The target is dihydrodipicolinate reductase from Alkalicaulis satelles, possibly a single domain of it.

Target sequence: MKTVLFGAASALLLAAASFASPAGQVFEVTETNTAYTVSFDAEGGYVIETADGSATGVWTLEEGVLCLTAADTGENRCAPWTDLEVGQSDVTTDWSEDGAAISITRIE

Starting nanobody, numbered sequentially along the chain: QVQLQESGGGLVQAGGSLRLSCAASGSISLFLQVTWYRQAPGKQREWVATMFSGGITDYASSVEGRFTLSRDNAKNTVYLQMNSLKPEDTAVYYCNLRGFFGSYWGQGTQVTVSS

Modelled complex:
Amino acid sequence: MKTVLFGAASALLLAAASFASPAGQVFEVTETNTAYTVSFDAEGGYVIETADGSATGVWTLEEGVLCLTAADTGENRCAPWTDLEVGQSDVTTDWSEDGAAISITRIE
Amino acid sequence: QVQLQESGGGLVQAGGSLRLSCAASGSISLFLQVTWYRQAPGKQREWVATMFSGGITDYASSVEGRFTLSRDNAKNTVYLQMNSLKPEDTAVYYCNLRGFFGSYWGQGTQVTVSS
């Protein structure tokens, strides 16, 4: 007669690195007459959605620098990562090639 | 890499019409705006018109009411319909596409309006 007892299997999940990261976050980006969203997953993927369509690629974060690489073209762009709370906005030129300011708001 | 090609320029008599095209090869689902500029010999480059993602348009006062931007999403192409052309519209017309990863210029297409 064997009694099967319930076993508590403790899976020790490694905490994410202490660096703030975009994983699981969604941002709204706005500038004059243009708005789009960027969402980041935990597997290193991103999705950019505009009124006209969407595109995907991969993101990396190394020493506070966020890099995006487009899946279709291989184009790459990097800028310093700044952590925001949900509902906070930042105005930056870091993601603008010609120096125009954009507004970034974390919405999730 | 995105490659940008203008077409549709040519010689036309005053009062005539032309349709310029600005076509991107590769993926342009992420264009944020497309701008037409023009430059006549000996003059500074002049802004003509801008289409923003989502379809909002803006025009220089010198062309408003005569020029119309439109888009064909299936072809990744923005058009500049130019009606009621005048000799002062004679110029090389340039398309600038601004996307998320940078901006791109075509080589230009010549428009010549004879009187």

All structures and binding outcomes here are computed predictions, and none is measured.

## Step 1: F100Y

In simulations of the complex, the F100Y variant is predicted to bind less favorably than the running best, the starting design. Binder F100, in CDR3, rests against target Y36, I48, L68 and W95, and its backbone hydrogen-bonds to target R77. Tyrosine keeps Y36 and I48 and reaches T50, but loses L68 and W95, while the R77 bond passes to binder F101. The hydroxyl probably fits poorly in this hydrophobic patch, and F100 stays.

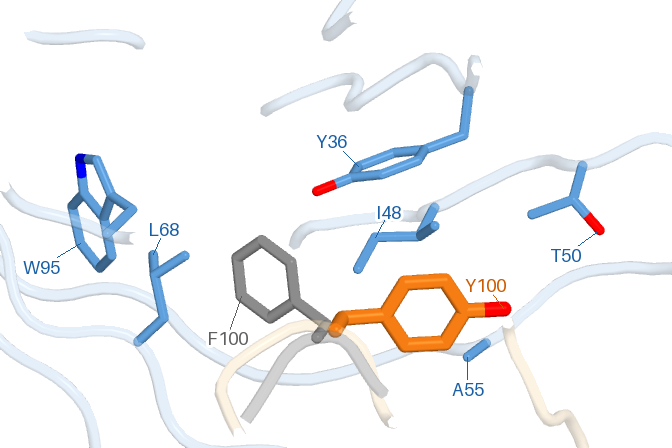
F100Y near target Y36, I48, T50, L68 and W95, with the old side chain gray, the new one orange and target residues blue. Only one of the repeated predictions is pictured each time, with dashes for its possible hydrogen bonds; the description keeps to bonds found in a majority of the models.

## Step 2: S103N

One would expect the S103N variant to bind about as tightly as the running best. This CDR3 position hydrogen-bonds to target E97 through the backbone, which may be why either side chain serves. Elsewhere, binder S29 trades a hydrogen bond with target T50 for one with D72. The mutation is not carried forward.

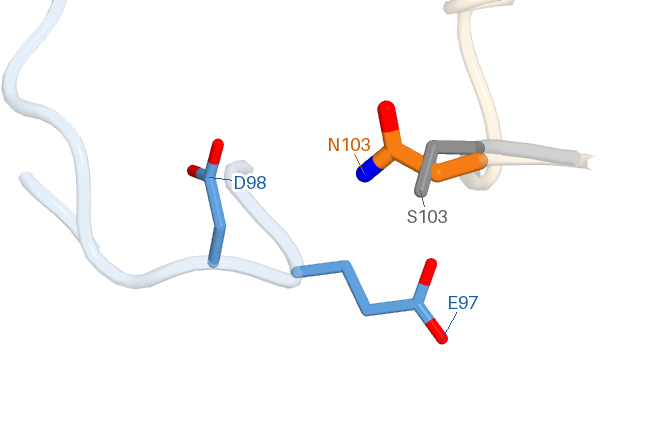
S103N beside target E97 and D98.

## Step 3: R98F

Predicted binding after R98F is greatly reduced. Binder R98, in CDR3, forms a salt bridge with target E31, and with phenylalanine there the nanobody has no reliable placement. An uncharged ring cannot pair with the carboxylate, which likely accounts for the loss. R98 stays.

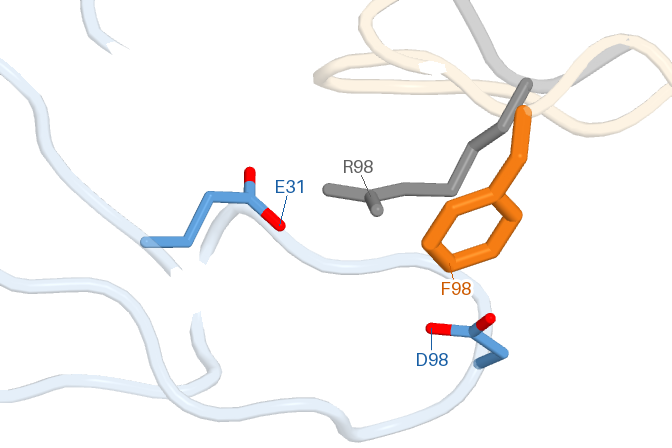
R98F, overlaid on the earlier design's pose, near target E31 and D98.

## Step 4: F52T

The modelled F52T variant binds less favorably than the running best. Binder F52, in CDR2, lies against target N33, whereas the threonine variant yields no trustworthy arrangement. A small polar side chain may cover too little of that loop, so F52 is retained.

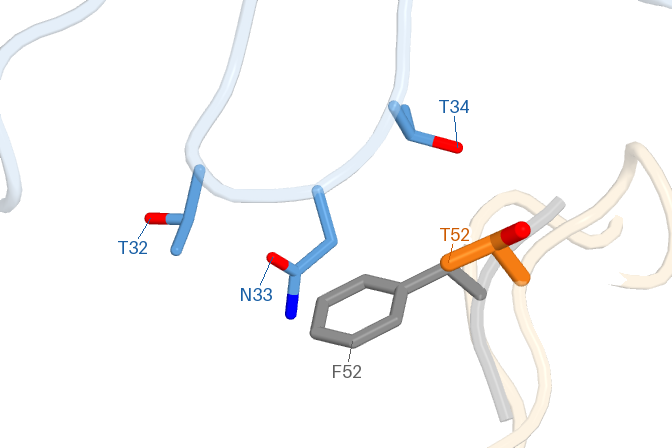
F52T beside target T32, N33 and T34.

## Step 5: F101Y

F101Y is expected to bind about as tightly as the running best. Binder F101, in CDR3, touches target L68, A70, E75, N76 and R77. Tyrosine gives up R77 but contacts target Y46 and hydrogen-bonds to it. Meanwhile, binder F100 loses L68 and its bond to R77, and binder S29 its bond to T50. Gains and losses appear to cancel, and the mutation is set aside.

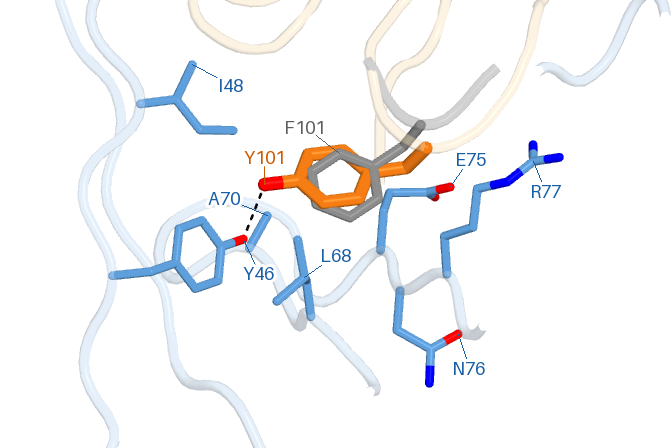
F101Y among target Y46, L68, A70, E75, N76 and R77.

## Step 6: G54W

Binding after G54W is computed to fall sharply. Binder G54, in CDR2, makes a backbone hydrogen bond to target D52, and the tryptophan variant cannot be placed with confidence. The large ring may crowd this close approach, or the loop may need glycine's flexibility. G54 stays.

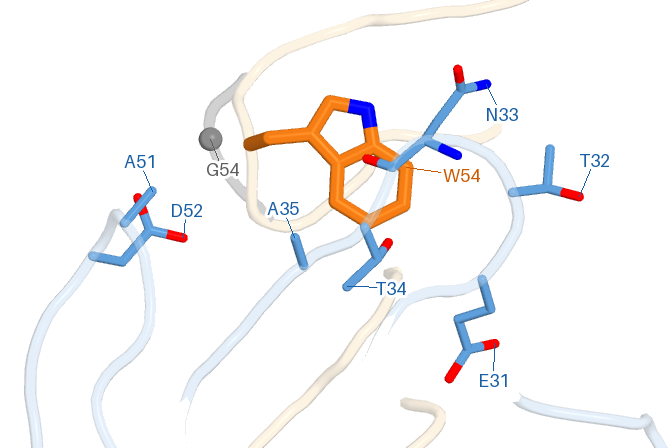
G54W, overlaid on the earlier design's pose, near target N33, A51 and D52.

## Step 7: Y104R

In simulations, the Y104R variant is predicted to bind far less favorably than the running best and finds no dependable pose. Binder Y104, at the end of CDR3, hydrogen-bonds to target E75. Arginine could in principle pair with that glutamate, so the result suggests that tyrosine's shape and the position of its hydroxyl matter more than charge. The mutation is dropped.

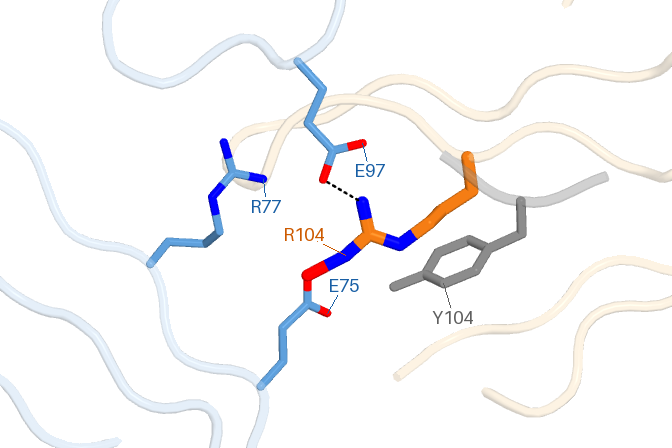
Y104R near target E75, R77 and E97.

## Step 8: F100D

One would expect F100D to bind much more weakly than the running best. The contacts of binder F100 with target Y36, I48, L68 and W95 give way to an uncertain complex. Aspartate is short, and burying its charge among these side chains would be costly. As with tyrosine, the patch seems to resist added polarity, and F100 remains.

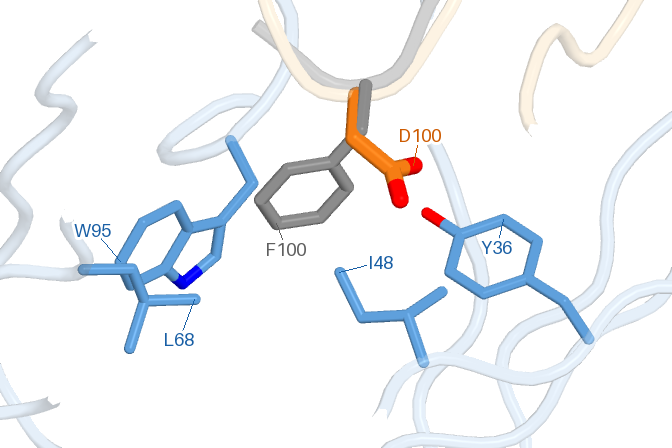
F100D, overlaid on the earlier design's pose, among target Y36, I48, L68 and W95.

## Step 9: Y104E

Predicted binding after Y104E is much reduced, with no convincing binding mode. Glutamate replaces the hydroxyl that bonds to target E75 with a like charge, which may repel it. Since arginine also fares badly, losing the tyrosine itself is probably the shared cause. Y104 stays.

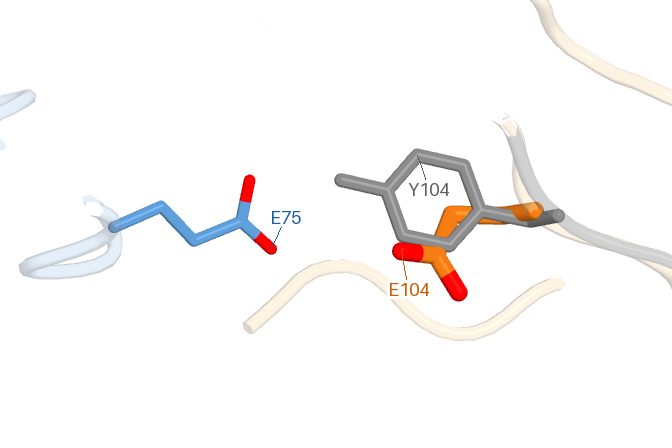
Y104E beside target E75.

## Step 10: F52I

The modelled F52I variant binds about as favorably as the running best. Isoleucine takes over the contact with target N33. Binder I56 loses its own contact there, while binder L32 gains a backbone hydrogen bond to target T34. An aromatic ring thus seems dispensable, but with no clear gain the mutation is not kept.

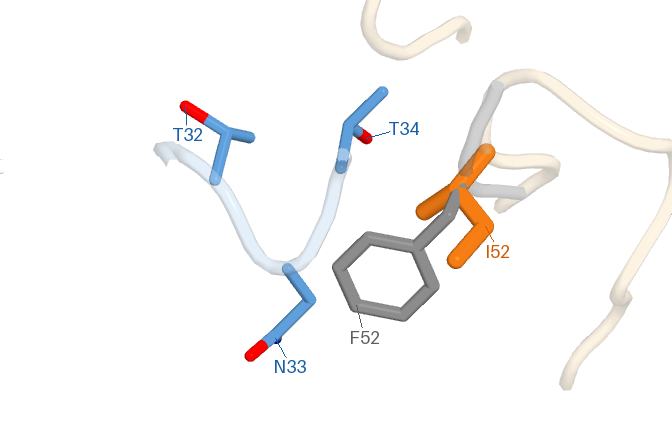
F52I beside target T32, N33 and T34.

## Step 11: R98N

R98N is expected to bind far more weakly than the running best, and its position on the target is unresolved. Asparagine is polar, but it lacks the reach and charge for the salt bridge to target E31. Together with R98F, this points to a need for a long, positive side chain. R98 is retained.

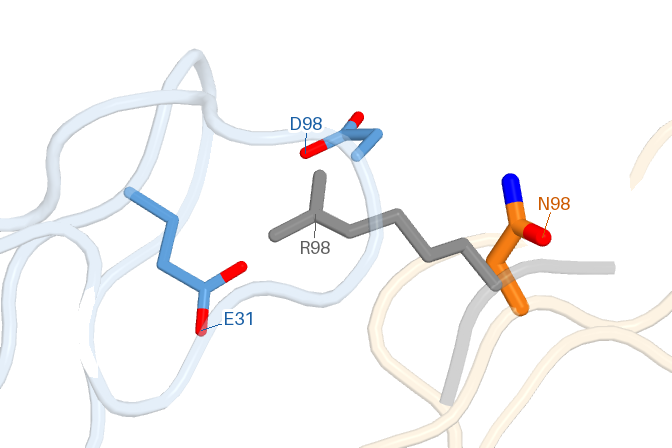
R98N near target E31 and D98.

## Step 12: I56L

Computed binding after I56L is essentially unchanged. Both isomers sit against target N33 from CDR2, and no other contact shifts. The position seems indifferent to where the side chain branches, and I56 stays.

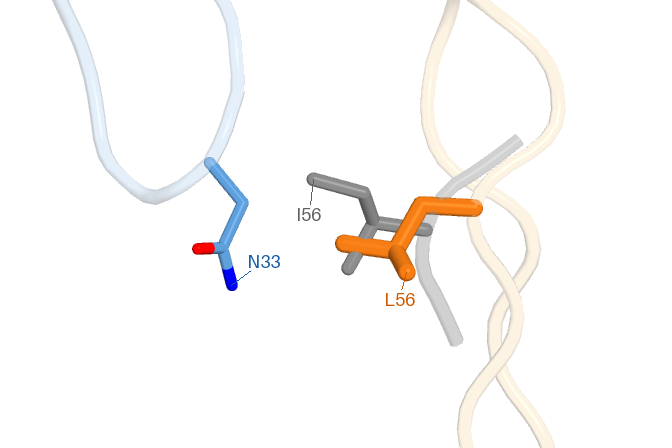
I56L beside target N33.

## Step 13: G99T

In simulations, the G99T variant is predicted to bind more favorably than the running best. Neither residue at this CDR3 position holds a stable contact with the target. Elsewhere, binder L30 gains contact with target T50, while binder S29 and S103 lose their backbone hydrogen bonds to T50 and E97. These shifts do not readily explain the gain, though threonine may stiffen the loop between binder R98 and F100. G99T becomes the running best.

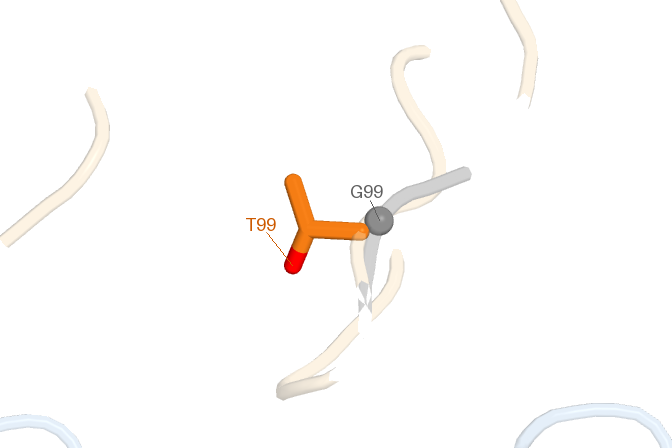
G99T, with no target residue near enough to be drawn.

## Step 14: S53R

One would expect S53R, added to G99T, to bind much more weakly than the running best. Binder S53, in CDR2, hydrogen-bonds to target D52, and the arginine variant has no credible pose. D52 already pairs with binder R71 and bonds to binder G54, so another long cation may simply have no room. S53 stays.

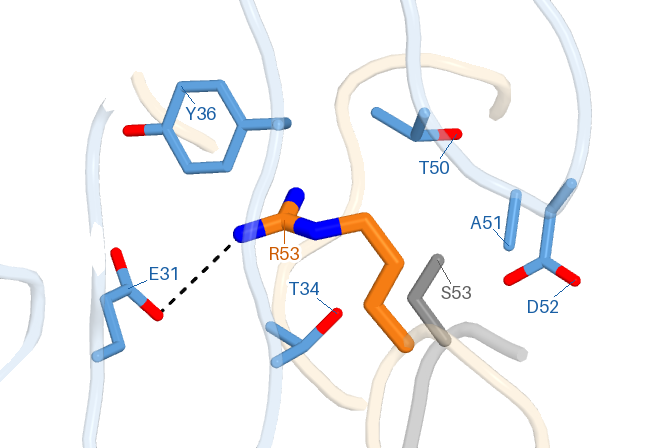
S53R near target T34, Y36, T50, A51 and D52.

## Step 15: F101L

Predicted binding improves when F101L is added to G99T. Leucine keeps target L68, A70 and E75, releases N76 and R77, and picks up T69. Binder F100 loses W95 and its bond to R77. Further away, binder V2 reaches target T73, S29 hydrogen-bonds to target D72, and L30 meets target D52. The compact side chain may let the nanobody settle closer to the D72 loop. G99T with F101L is now the running best.

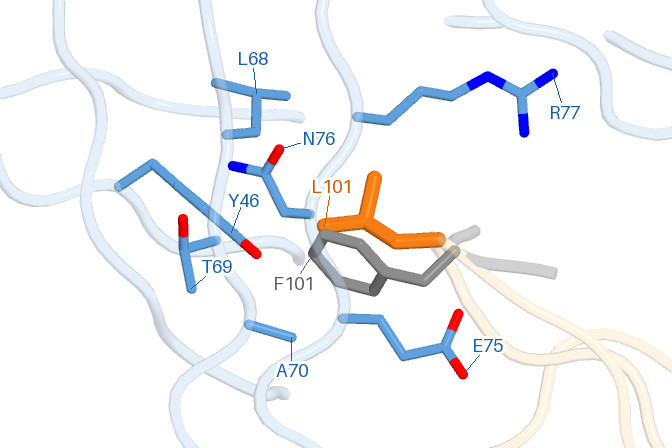
F101L among target L68, T69, A70, E75, N76 and R77.

## Step 16: F52L

The modelled F52L variant binds less favorably than the running best. Leucine still touches target N33, while binder I56 no longer does. F52I loses the same contact at no apparent cost on the starting design, so that loss alone does not explain the difference. Side-chain shape or the changed CDR3 may matter. F52 stays.

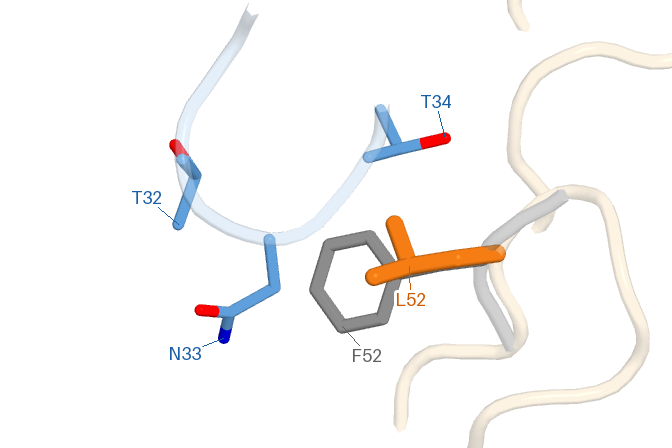
F52L beside target T32, N33 and T34.

## Step 17: L101M

L101M is expected to bind more weakly than the running best. Methionine keeps target L68, A70 and E75, but exchanges T69 for N76 and R77, the same footprint as the original phenylalanine. This supports the idea that a short, branched side chain fits better than one extending toward N76. L101 is retained.

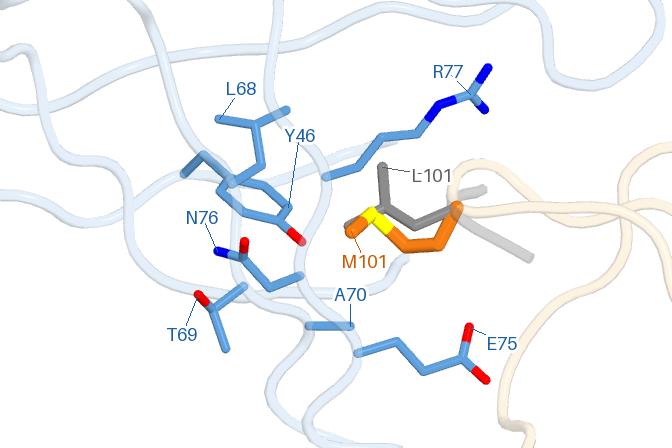
L101M among target L68, T69, A70, E75, N76 and R77.

## The resulting design

The best design overall carries G99T and F101L. It is predicted to bind far better than the start, with moderate confidence in the modelled interface.

Final sequence: QVQLQESGGGLVQAGGSLRLSCAASGSISLFLQVTWYRQAPGKQREWVATMFSGGITDYASSVEGRFTLSRDNAKNTVYLQMNSLKPEDTAVYYCNLRTFLGSYWGQGTQVTVSS

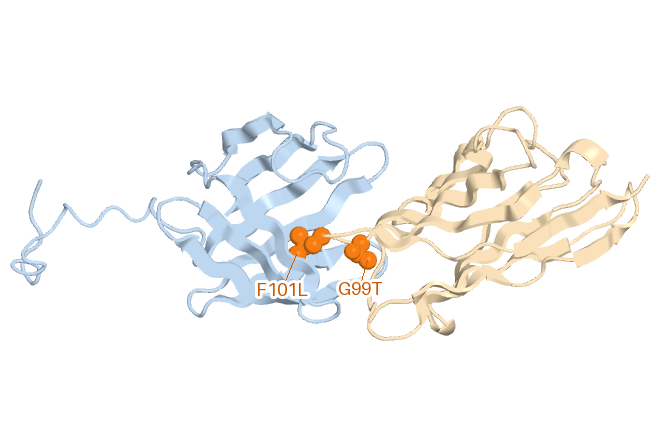
The whole final complex, with the target pale blue, the binder pale orange and the changed side chains as orange spheres.

## What the target wants

The predictions favor a hydrophobic CDR3 tip flanked by specific polar contacts. Phenylalanine at binder position 100 covers target Y36, V38, Y46, I48 and L68 in the final model, and leucine at 101 fits against L68, T69, A70 and E75. On either side, binder R98 pairs with target E31 and binder Y104 bonds to target E75. Threonine is preferred to glycine at 99, apparently indirectly.

In CDR2, the predictions favor small residues, S53 and G54, which join framework R71 around target D52. Against target N33, position 52 suits phenylalanine, or isoleucine in the starting design, and 56 accepts isoleucine or leucine. Position 103 tolerates serine or asparagine. CDR1 adds modelled contacts, from S27 and S29 to target D72 and from L30 and L32 to the surface around target I48 and Y36, but these positions are untested.

The predictions argue against added polarity at 100, methionine at 101, threonine or leucine at 52, bulk at 53 or 54, a neutral residue at 98, and either charge at 104. A nearby acidic residue on the target is not reason enough to introduce arginine.